The target is a CopY family transcriptional regulator.

Target sequence: MTGLRLRHRVARGAPRAVGSATMNQLRRLAMGELEAAVMGVLWDTGHWQTAGEVHDRISPVHPVAYTTVMTILVRLWQKGRLERRRSGRAFSYQPVMTRDEDAARRMGEVLAGLADRSGVLNHFVETLPDHDRAELRRLLSARRRPR

Starting binder sequence: EEEEEEEEKEELEEELFELAFNQLEFAEENGMVTIEMIDYFINIIEDIVKESYSKELEEKKDMLKEFKDYLKEKIEKKE

Here is the predicted structure of the unmutated complex.
């Protein structure tokens, strides 16, 4: 047997105006929102979850397909935001970092991409509400240990 | 050339899975997905893996089996 070879290539511009325009619009417009919702479910749960378990928790608020949740979990894992382990034939997912740690890491990534970090930090501090600025000052004063 | 053919095969395998998964996702969104549809794609992947082992395709096959299990459970709860 020379093997099954898929020789057919779909080269035409299939109509992307789609069987359900509403559902496709929701998918395109809400993908970032859906990723945030999935992360929120995983952080709130605090343990390893399968795609089915995540879907059960998310679907009352965000009525999305199971396969959409599975795609999001794989993408988040590929980005390094989740770790996964095999449980039988299924994968279970857990965030790499806590909600606060992930937010801090992402802020650091923004800064790392800039040539003038001092300028960005200055603007960031200037835009902080007074409460947050005072808390930042307090935290910096308390941390005197070099690394 | 052998490295190019292997990369083309891997790209084709990824495209095949994406097409299959997109069809299943579309059917799910329209309430038309069935166990038979999922099994059809699982069987295609099994045939490919028998001819040439692929860890990536084995994982994708397991993802389809996970979806199948979910759908069976969903049908059972609705009954």
């Amino acid at each position: 047997m020379t093997g099954l070879r898929l020789r057919h290539r779909v080269a035409r511009g299939a109509p992307r105006a789609v069987g359900s325009a509403t559902m496709n619009q929701l998918r395109r417009l809400a993908m970032g929102e859906l990723e945030a919702a999935v992360m929120g479910v995983l952080w709130d749960t605090g343990h390893w979850q399968t795609a089915g378990e995540v879907h059960d928790r998310i679907s009352p608020v965000h009525p999305v397909a199971y396969t959409t949740v599975m795609t999001i979990l794989v993408r988040l894992w590929q980005k390094g935001r989740l770790e996964r382990r095999r449980s039988g034939r299924a994968f279970s997912y857990q965030p790499v970092m806590t909600r606060d740690e992930d937010a801090a890491r992402r802020m650091g990534e923004v800064l790392a991409g800039l040539a003038d970090r001092s300028g960005v930090l200055n603007h960031f501090v200037e835009t902080l509400p007074d409460h947050d600025r005072a808390e930042l000052r307090r935290l910096l004063s308390a941390r005197r240990r070099p690394r | 050339e052998e490295e190019e053919e292997e990369e083309e095969k891997e790209e084709l395998e990824e495209e095949l899975f994406e097409l299959a998964f997109n069809q299943l996702e579309f059917a799910e969104e329209n309430g038309m997905v069935t166990i038979e549809m999922i099994d059809y794609f699982i069987n295609i992947i099994e045939d490919i893996v028998k001819e040439s082992y692929s860890k990536e395709l084995e994982e994708k096959k397991d993802m389809l089996k996970e979806f199948k299990d979910y759908l069976k459970e969903k049908i059972e709860k609705k009954e």

Every structure and change in binding described here is a computational prediction, not an experimental observation.

## Lys65Tyr

Q: What does Lys65Tyr, in the binder's third helix, do to the starting design?

A: The variant ties with the parent sequence in silico, so Lys65 stays. Lysine and tyrosine both rest against Arg89 in a target loop, which suggests that either can supply this contact. The pose shifts and binder Tyr70 loses its hydrogen bond to target His55, at no apparent net cost.

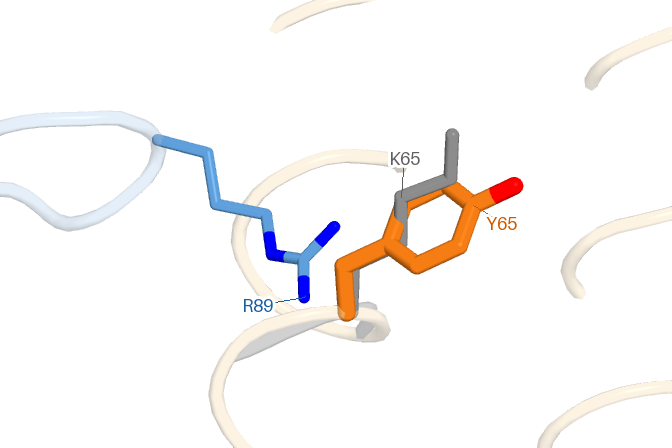
Lys65Tyr beside target Arg89, with the old side chain in gray, the new one in orange and the target in blue. The close-ups each come from a single predicted structure, whose polar contacts are dashed; the text follows the consensus of the predictions, so the two can differ.

## Glu28Leu

Q: How does the binder respond to Glu28Leu in its first helix?

A: It underperforms badly in silico, and Glu28 is retained. The glutamate lies against target Ala65 and Tyr66, where a loop enters a helix, and hydrogen bonds to the backbone of Tyr66 and Thr67 as well as to the Thr67 side chain. A carboxylate suits the exposed backbone NH groups at the start of a helix. Leucine cannot accept hydrogen bonds, which may be why the variant has no reliably predicted placement.

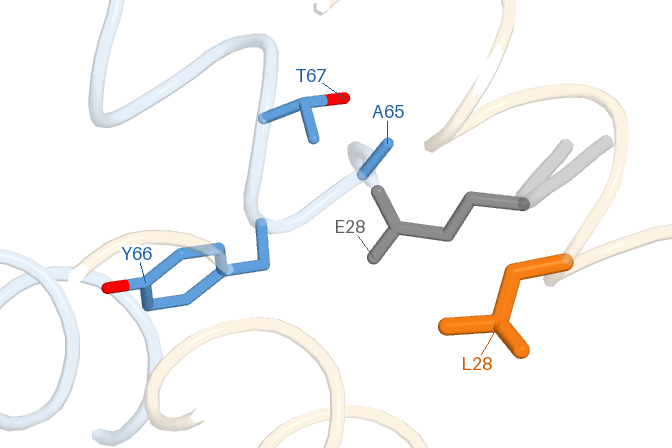
Glu28Leu overlaid on the earlier pose, with target Ala65, Tyr66 and Thr67.

## Glu2Thr and Met63Leu

Q: What comes of pairing Glu2Thr, near the binder's N-terminus, with Met63Leu in its third helix?

A: The pair outperforms the parent sequence in silico, and both substitutions are carried forward. Position 2 makes no lasting target contact either way. Leu63 keeps methionine's contacts with Met70 and Val74 on the target helix and adds Phe91 on a strand. Binder Glu66 also trades a hydrogen bond to target Tyr66 for one to the Phe91 backbone. Branched leucine may fit this hydrophobic patch better, though the two substitutions cannot be credited separately.

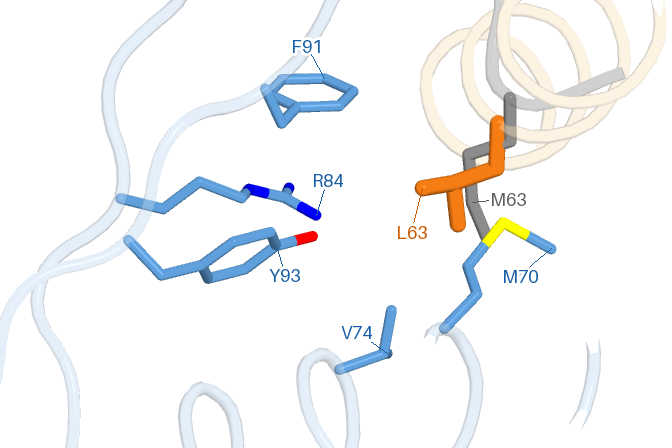
Met63Leu among target Met70, Val74, Arg84, Phe91 and Tyr93.

## Glu59Ser

Q: What is the effect of Glu59Ser, a turn earlier on the binder's third helix?

A: This variant underperforms in silico and is dropped. Glu59 forms a salt bridge with Arg84 on a target strand, whereas serine offers that arginine only a hydrogen bond. The lost charge pairing is the likely cost.

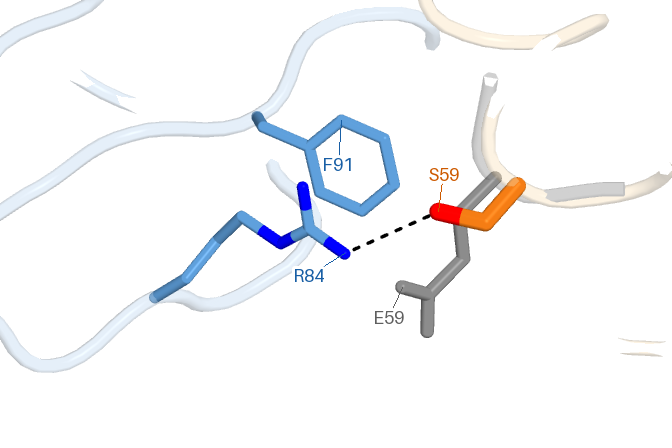
Glu59Ser with target Arg84 and Phe91.

## Glu29Gln

Q: Does Glu29Gln, in the binder's first helix, make a difference?

A: In silico it is level with the parent sequence, which stays as it is. Both side chains only graze target Ala65 and Thr68, so the charge here seems to matter little.

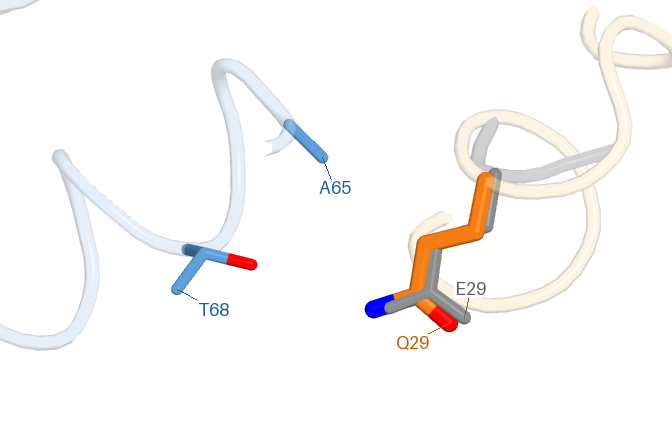
Glu29Gln near target Ala65 and Thr68.

## Asp62Val and Leu63Gln

Q: How do Asp62Val and Leu63Gln, neighbors in the binder's third helix, fare together?

A: They match the parent sequence in silico, and neither is adopted. Val62 replaces a salt bridge to target Arg86 with nonpolar contact against Arg86, Ala90 and Phe91. Gln63 still meets target Met70 and Phe91 but loses Val74. Elsewhere, binder Glu59 reaches target Phe91 and binder Tyr70 touches target His55, while the salt bridge from binder Lys74 to target Asp56 disappears. Gains and losses may cancel.

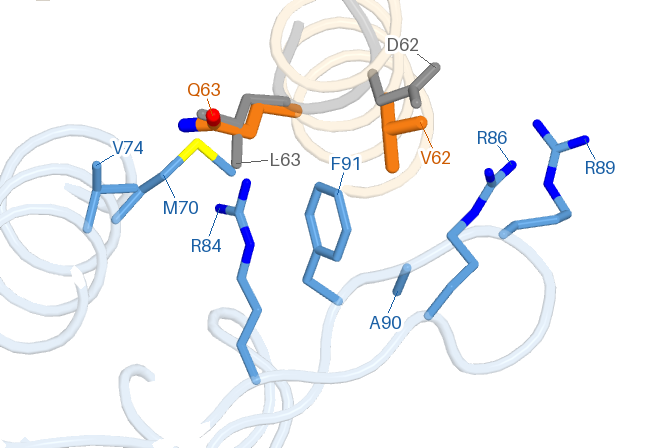
Asp62Val and Leu63Gln facing target Met70, Val74, Arg86 and Phe91.

## Lys65Tyr with Thr2 and Leu63

Q: What does Lys65Tyr do now that the binder carries Thr2 and Leu63?

A: The result is another draw in silico, and Lys65 remains. Tyrosine leans on target Arg89, which lysine only brushes in this background. Binder Asp62 also gains contact with Arg89, and binder Glu59 with target Phe91, but binder Asp69 loses its salt bridge to Arg89. The extra packing may simply offset that loss.

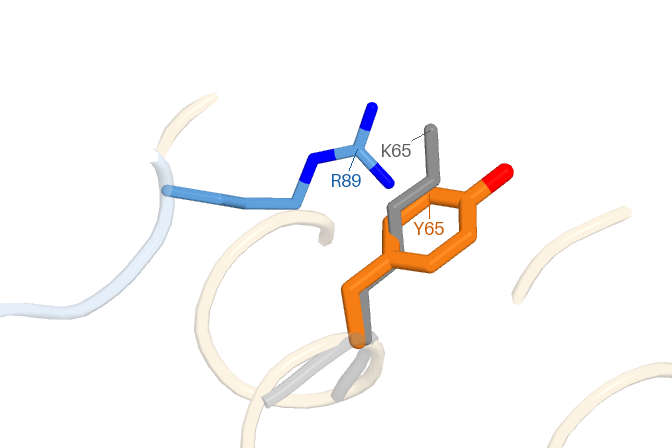
Lys65Tyr in the Leu63 background, next to target Arg89.

## Glu25Thr

Q: What happens with Glu25Thr in the binder's first helix?

A: The variant outperforms in silico and becomes the parent sequence. Glu25 lies against target Thr67 and hydrogen bonds to Thr68, while the shorter threonine hydrogen bonds directly to Thr67. The pose adjusts, bringing binder Glu59 against target Phe91 and breaking the salt bridge between binder Lys74 and target Asp56. A compact hydroxyl side chain plausibly fits this helix face better than a long, charged one.

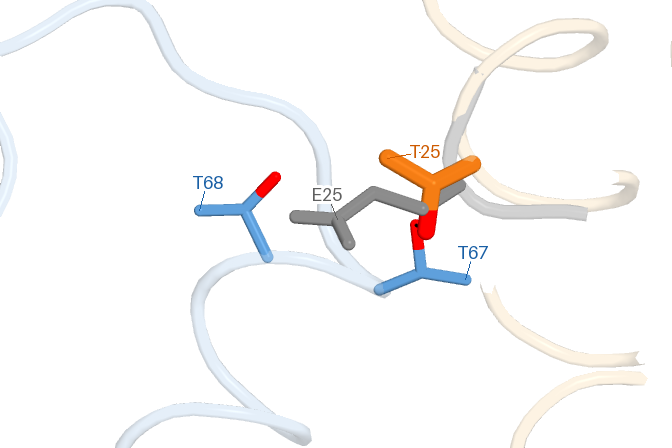
Glu25Thr with target Thr67 and Thr68.

## Phe67Asn

Q: Where does Phe67Asn, in the binder's third helix, leave the design?

A: It underperforms by a wide margin in silico, so Phe67 is kept. The ring covers target Tyr66 and Thr67, whereas the small, polar asparagine reaches only Tyr66. The binder shifts, and its Glu28 loses the hydrogen bonds to the backbone and side chain of target Thr67. New contacts from binder Tyr70 to target Gly52 and His55 do not compensate. The ring probably both fills space and holds Glu28 in register.

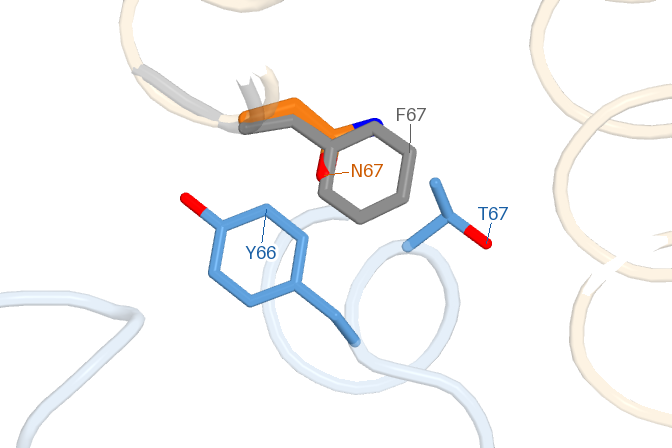
Phe67Asn with target Tyr66 and Thr67.

## Asp62Ser

Q: How does Asp62Ser, in the binder's third helix, compare?

A: It neither outperforms nor underperforms in silico, and Asp62 stays. The salt bridge to target Arg86 becomes a hydrogen bond, and in the shifted pose binder Glu59 leaves target Phe91. The same kind of exchange is costly at position 59, so the charge pair with Arg86 appears more dispensable than the one with Arg84.

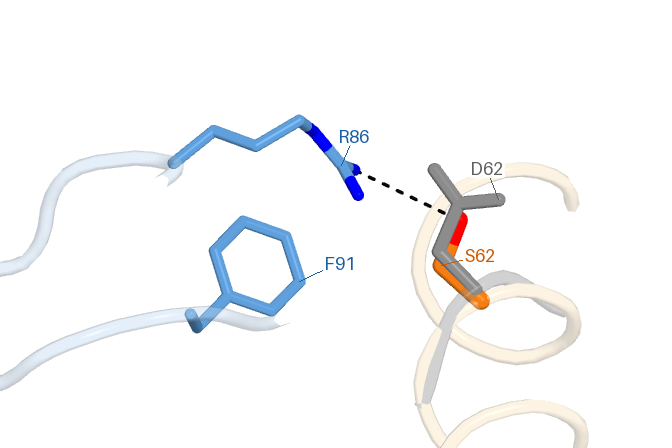
Asp62Ser with target Arg86 and Phe91.

## Met32Arg

Q: What follows from Met32Arg, in the loop after the binder's first helix?

A: Performance in silico is essentially unchanged, and the substitution is set aside. The pose moves, but neither side chain engages the target consistently, so the added charge seems to find no partner.

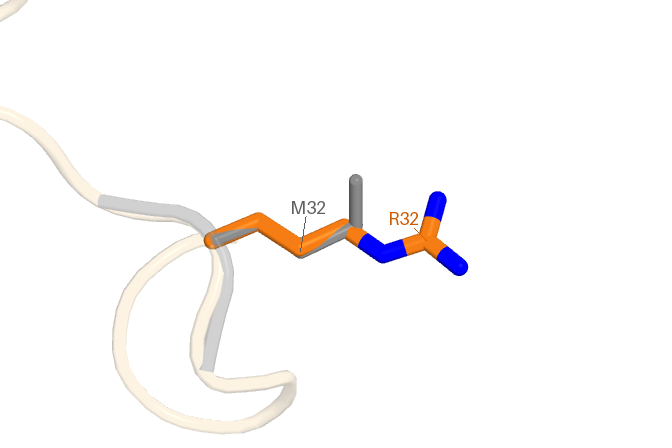
Met32Arg, with no target residue close enough to draw.

## Phe21Lys

Q: How does the design take Phe21Lys in the binder's first helix?

A: The variant underperforms severely in silico and is discarded. Phe21 sits against Thr67 and Met70 on the target helix. With lysine, the model cannot settle on a trustworthy complex, so no new contacts can be read. A charge is probably unwelcome on this largely nonpolar surface.

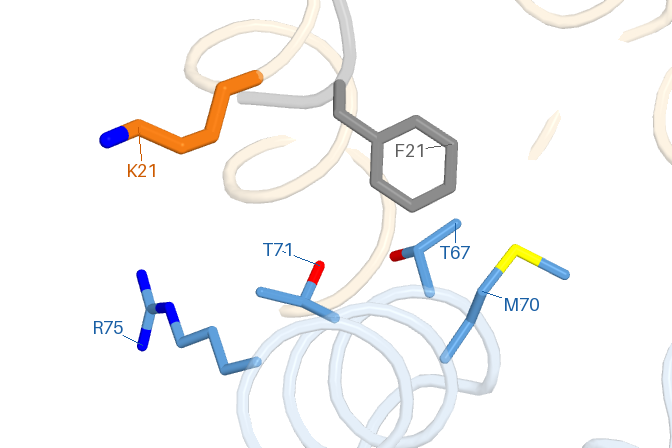
Phe21Lys overlaid on the earlier pose, with target Thr67, Met70, Thr71 and Arg75.

## Asn30Arg

Q: What about Asn30Arg, late in the binder's first helix?

A: The two sequences perform comparably in silico, so Asn30 is retained. Although the pose shifts, neither residue holds a contact with the target, consistent with a position outside the interface.

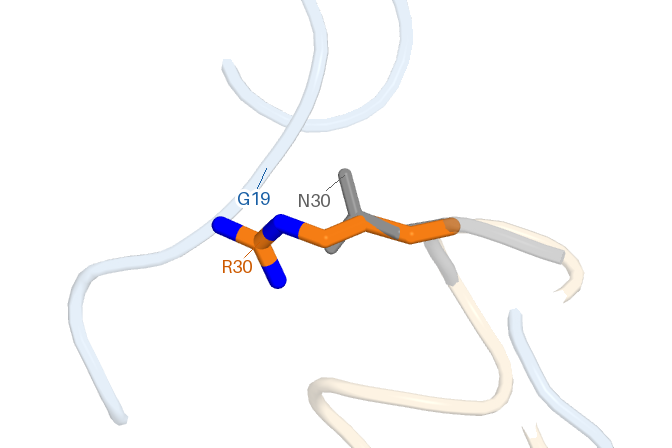
Asn30Arg near target Gly19.

## Thr34Asp and Leu63Met

Q: What results from combining Thr34Asp, in a binder loop, with Leu63Met in the third helix?

A: Together they underperform in silico, and both are rejected. Position 34 has no stable target contact before or after. Met63 still touches target Met70 and Val74 but loses Phe91, and as the pose shifts, binder Glu66 returns from the Phe91 backbone to target Tyr66. This reverses the changes seen when leucine arrives, suggesting that engaging Phe91 helps, though Asp34 could share the blame.

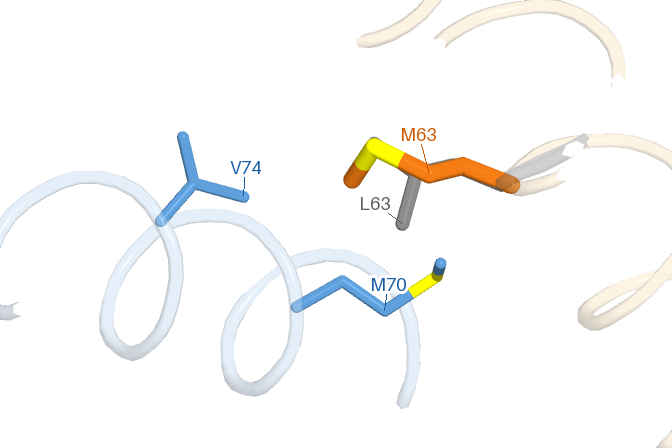
Leu63Met with target Met70 and Val74.

## Ile75Leu

Q: Does Ile75Leu, toward the end of the binder's third helix, change anything?

A: It is on a par with the parent sequence in silico and is not taken up. The pose shifts, but these similar hydrophobic side chains both lack a persistent target contact.

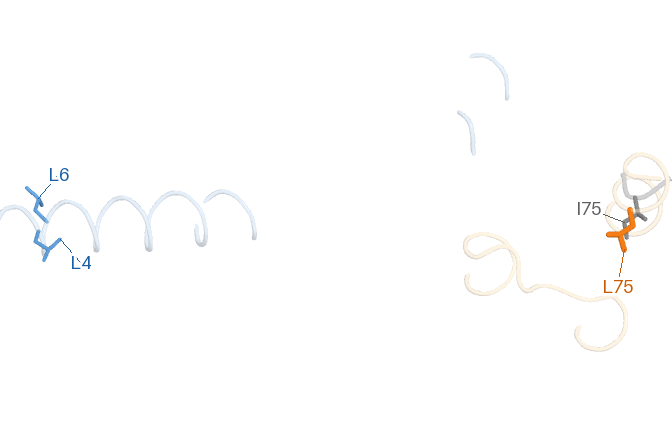
Ile75Leu near target Leu4 and Leu6.

## Phe21Met

Q: How does Phe21Met fare in the binder's first helix?

A: Methionine outperforms phenylalanine in silico and joins the parent sequence. It nestles against the same target residues, Thr67 and Met70, so the contacts alone do not explain the gain. A flexible, uncharged chain may follow this surface better than a rigid ring while avoiding the charge that lysine brings.

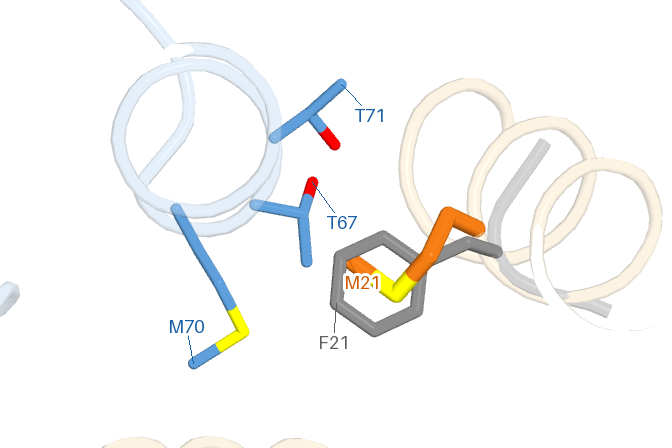
Phe21Met with target Thr67, Met70 and Thr71.

## Glu28Thr

Q: What does Glu28Thr do in the binder's first helix?

A: In silico it underperforms heavily, and Glu28 stays. Threonine touches only target Ala65, giving up the hydrogen bonds to Tyr66 and Thr67, and binder Glu14 loses its hydrogen bond to target Gln78. Binder Tyr70 gains contacts with target Gly52 and His55, and binder Lys74 regains its salt bridge to target Asp56, without making up the difference. Given the leucine result too, this site seems to need glutamate's reach and its carboxylate.

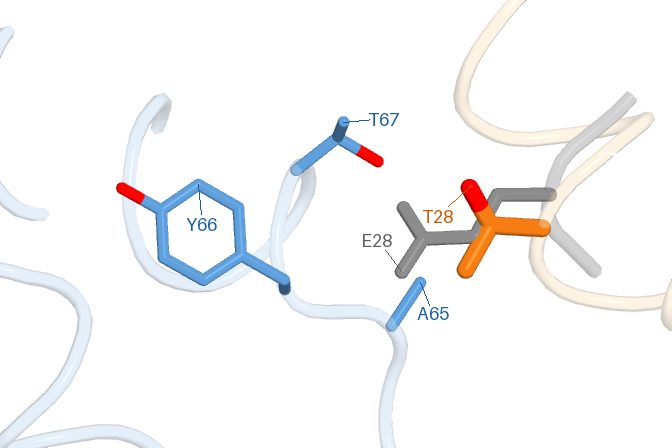
Glu28Thr with target Ala65, Tyr66 and Thr67.

## What the target wants

The best design carries Glu2Thr, Phe21Met, Glu25Thr and Met63Leu. It far outperforms the starting binder in silico, and its interface is predicted with confidence.

Final binder sequence: ETEEEEEEKEELEEELFELAMNQLTFAEENGMVTIEMIDYFINIIEDIVKESYSKELEEKKDLLKEFKDYLKEKIEKKE

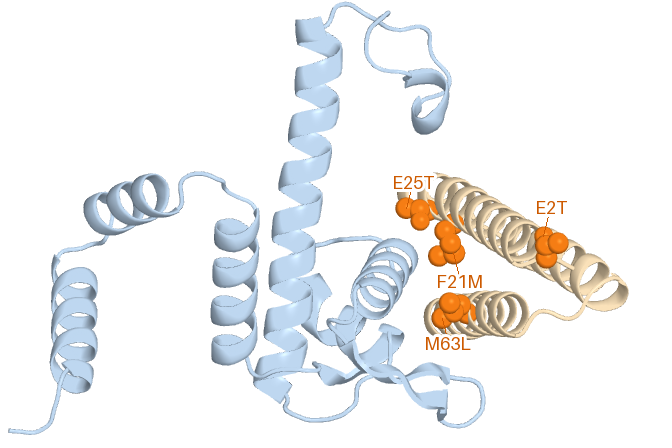
The final complex, with the target in pale blue, the binder in pale orange and the substituted side chains as orange spheres.

The predictions favor a binder that grips the target helix around Tyr66, Thr67 and Met70. That means glutamate at binder position 28 to bond with the start of the helix, a large hydrophobic ring at 67, an uncharged, nonpolar side chain at 21, preferably methionine, and a compact threonine at 25.

Toward the target's strands, they favor leucine at binder position 63, spanning target Met70, Val74 and Phe91, with binder Glu66 bonded to the Phe91 backbone, although that evidence comes only from paired substitutions. Acidic binder residues meet the target's arginines: Glu59 with Arg84, Asp62 with Arg86 and Asp69 with Arg89. Glu59 has the clearest support, while position 62 tolerates losing its charge. Binder Glu14 and Tyr70 complete the modelled interface at target Gln78 and Tyr66, but neither is varied.

The changes the predictions warn against are losing the carboxylate at binder position 28 or 59, putting lysine at 21 and placing a small polar residue at 67. The substitutions tried at 29, 30, 32, 65 and 75 make little difference, and added contacts around target His55 and Asp56 are not predicted to make up for a weakened hold on Thr67.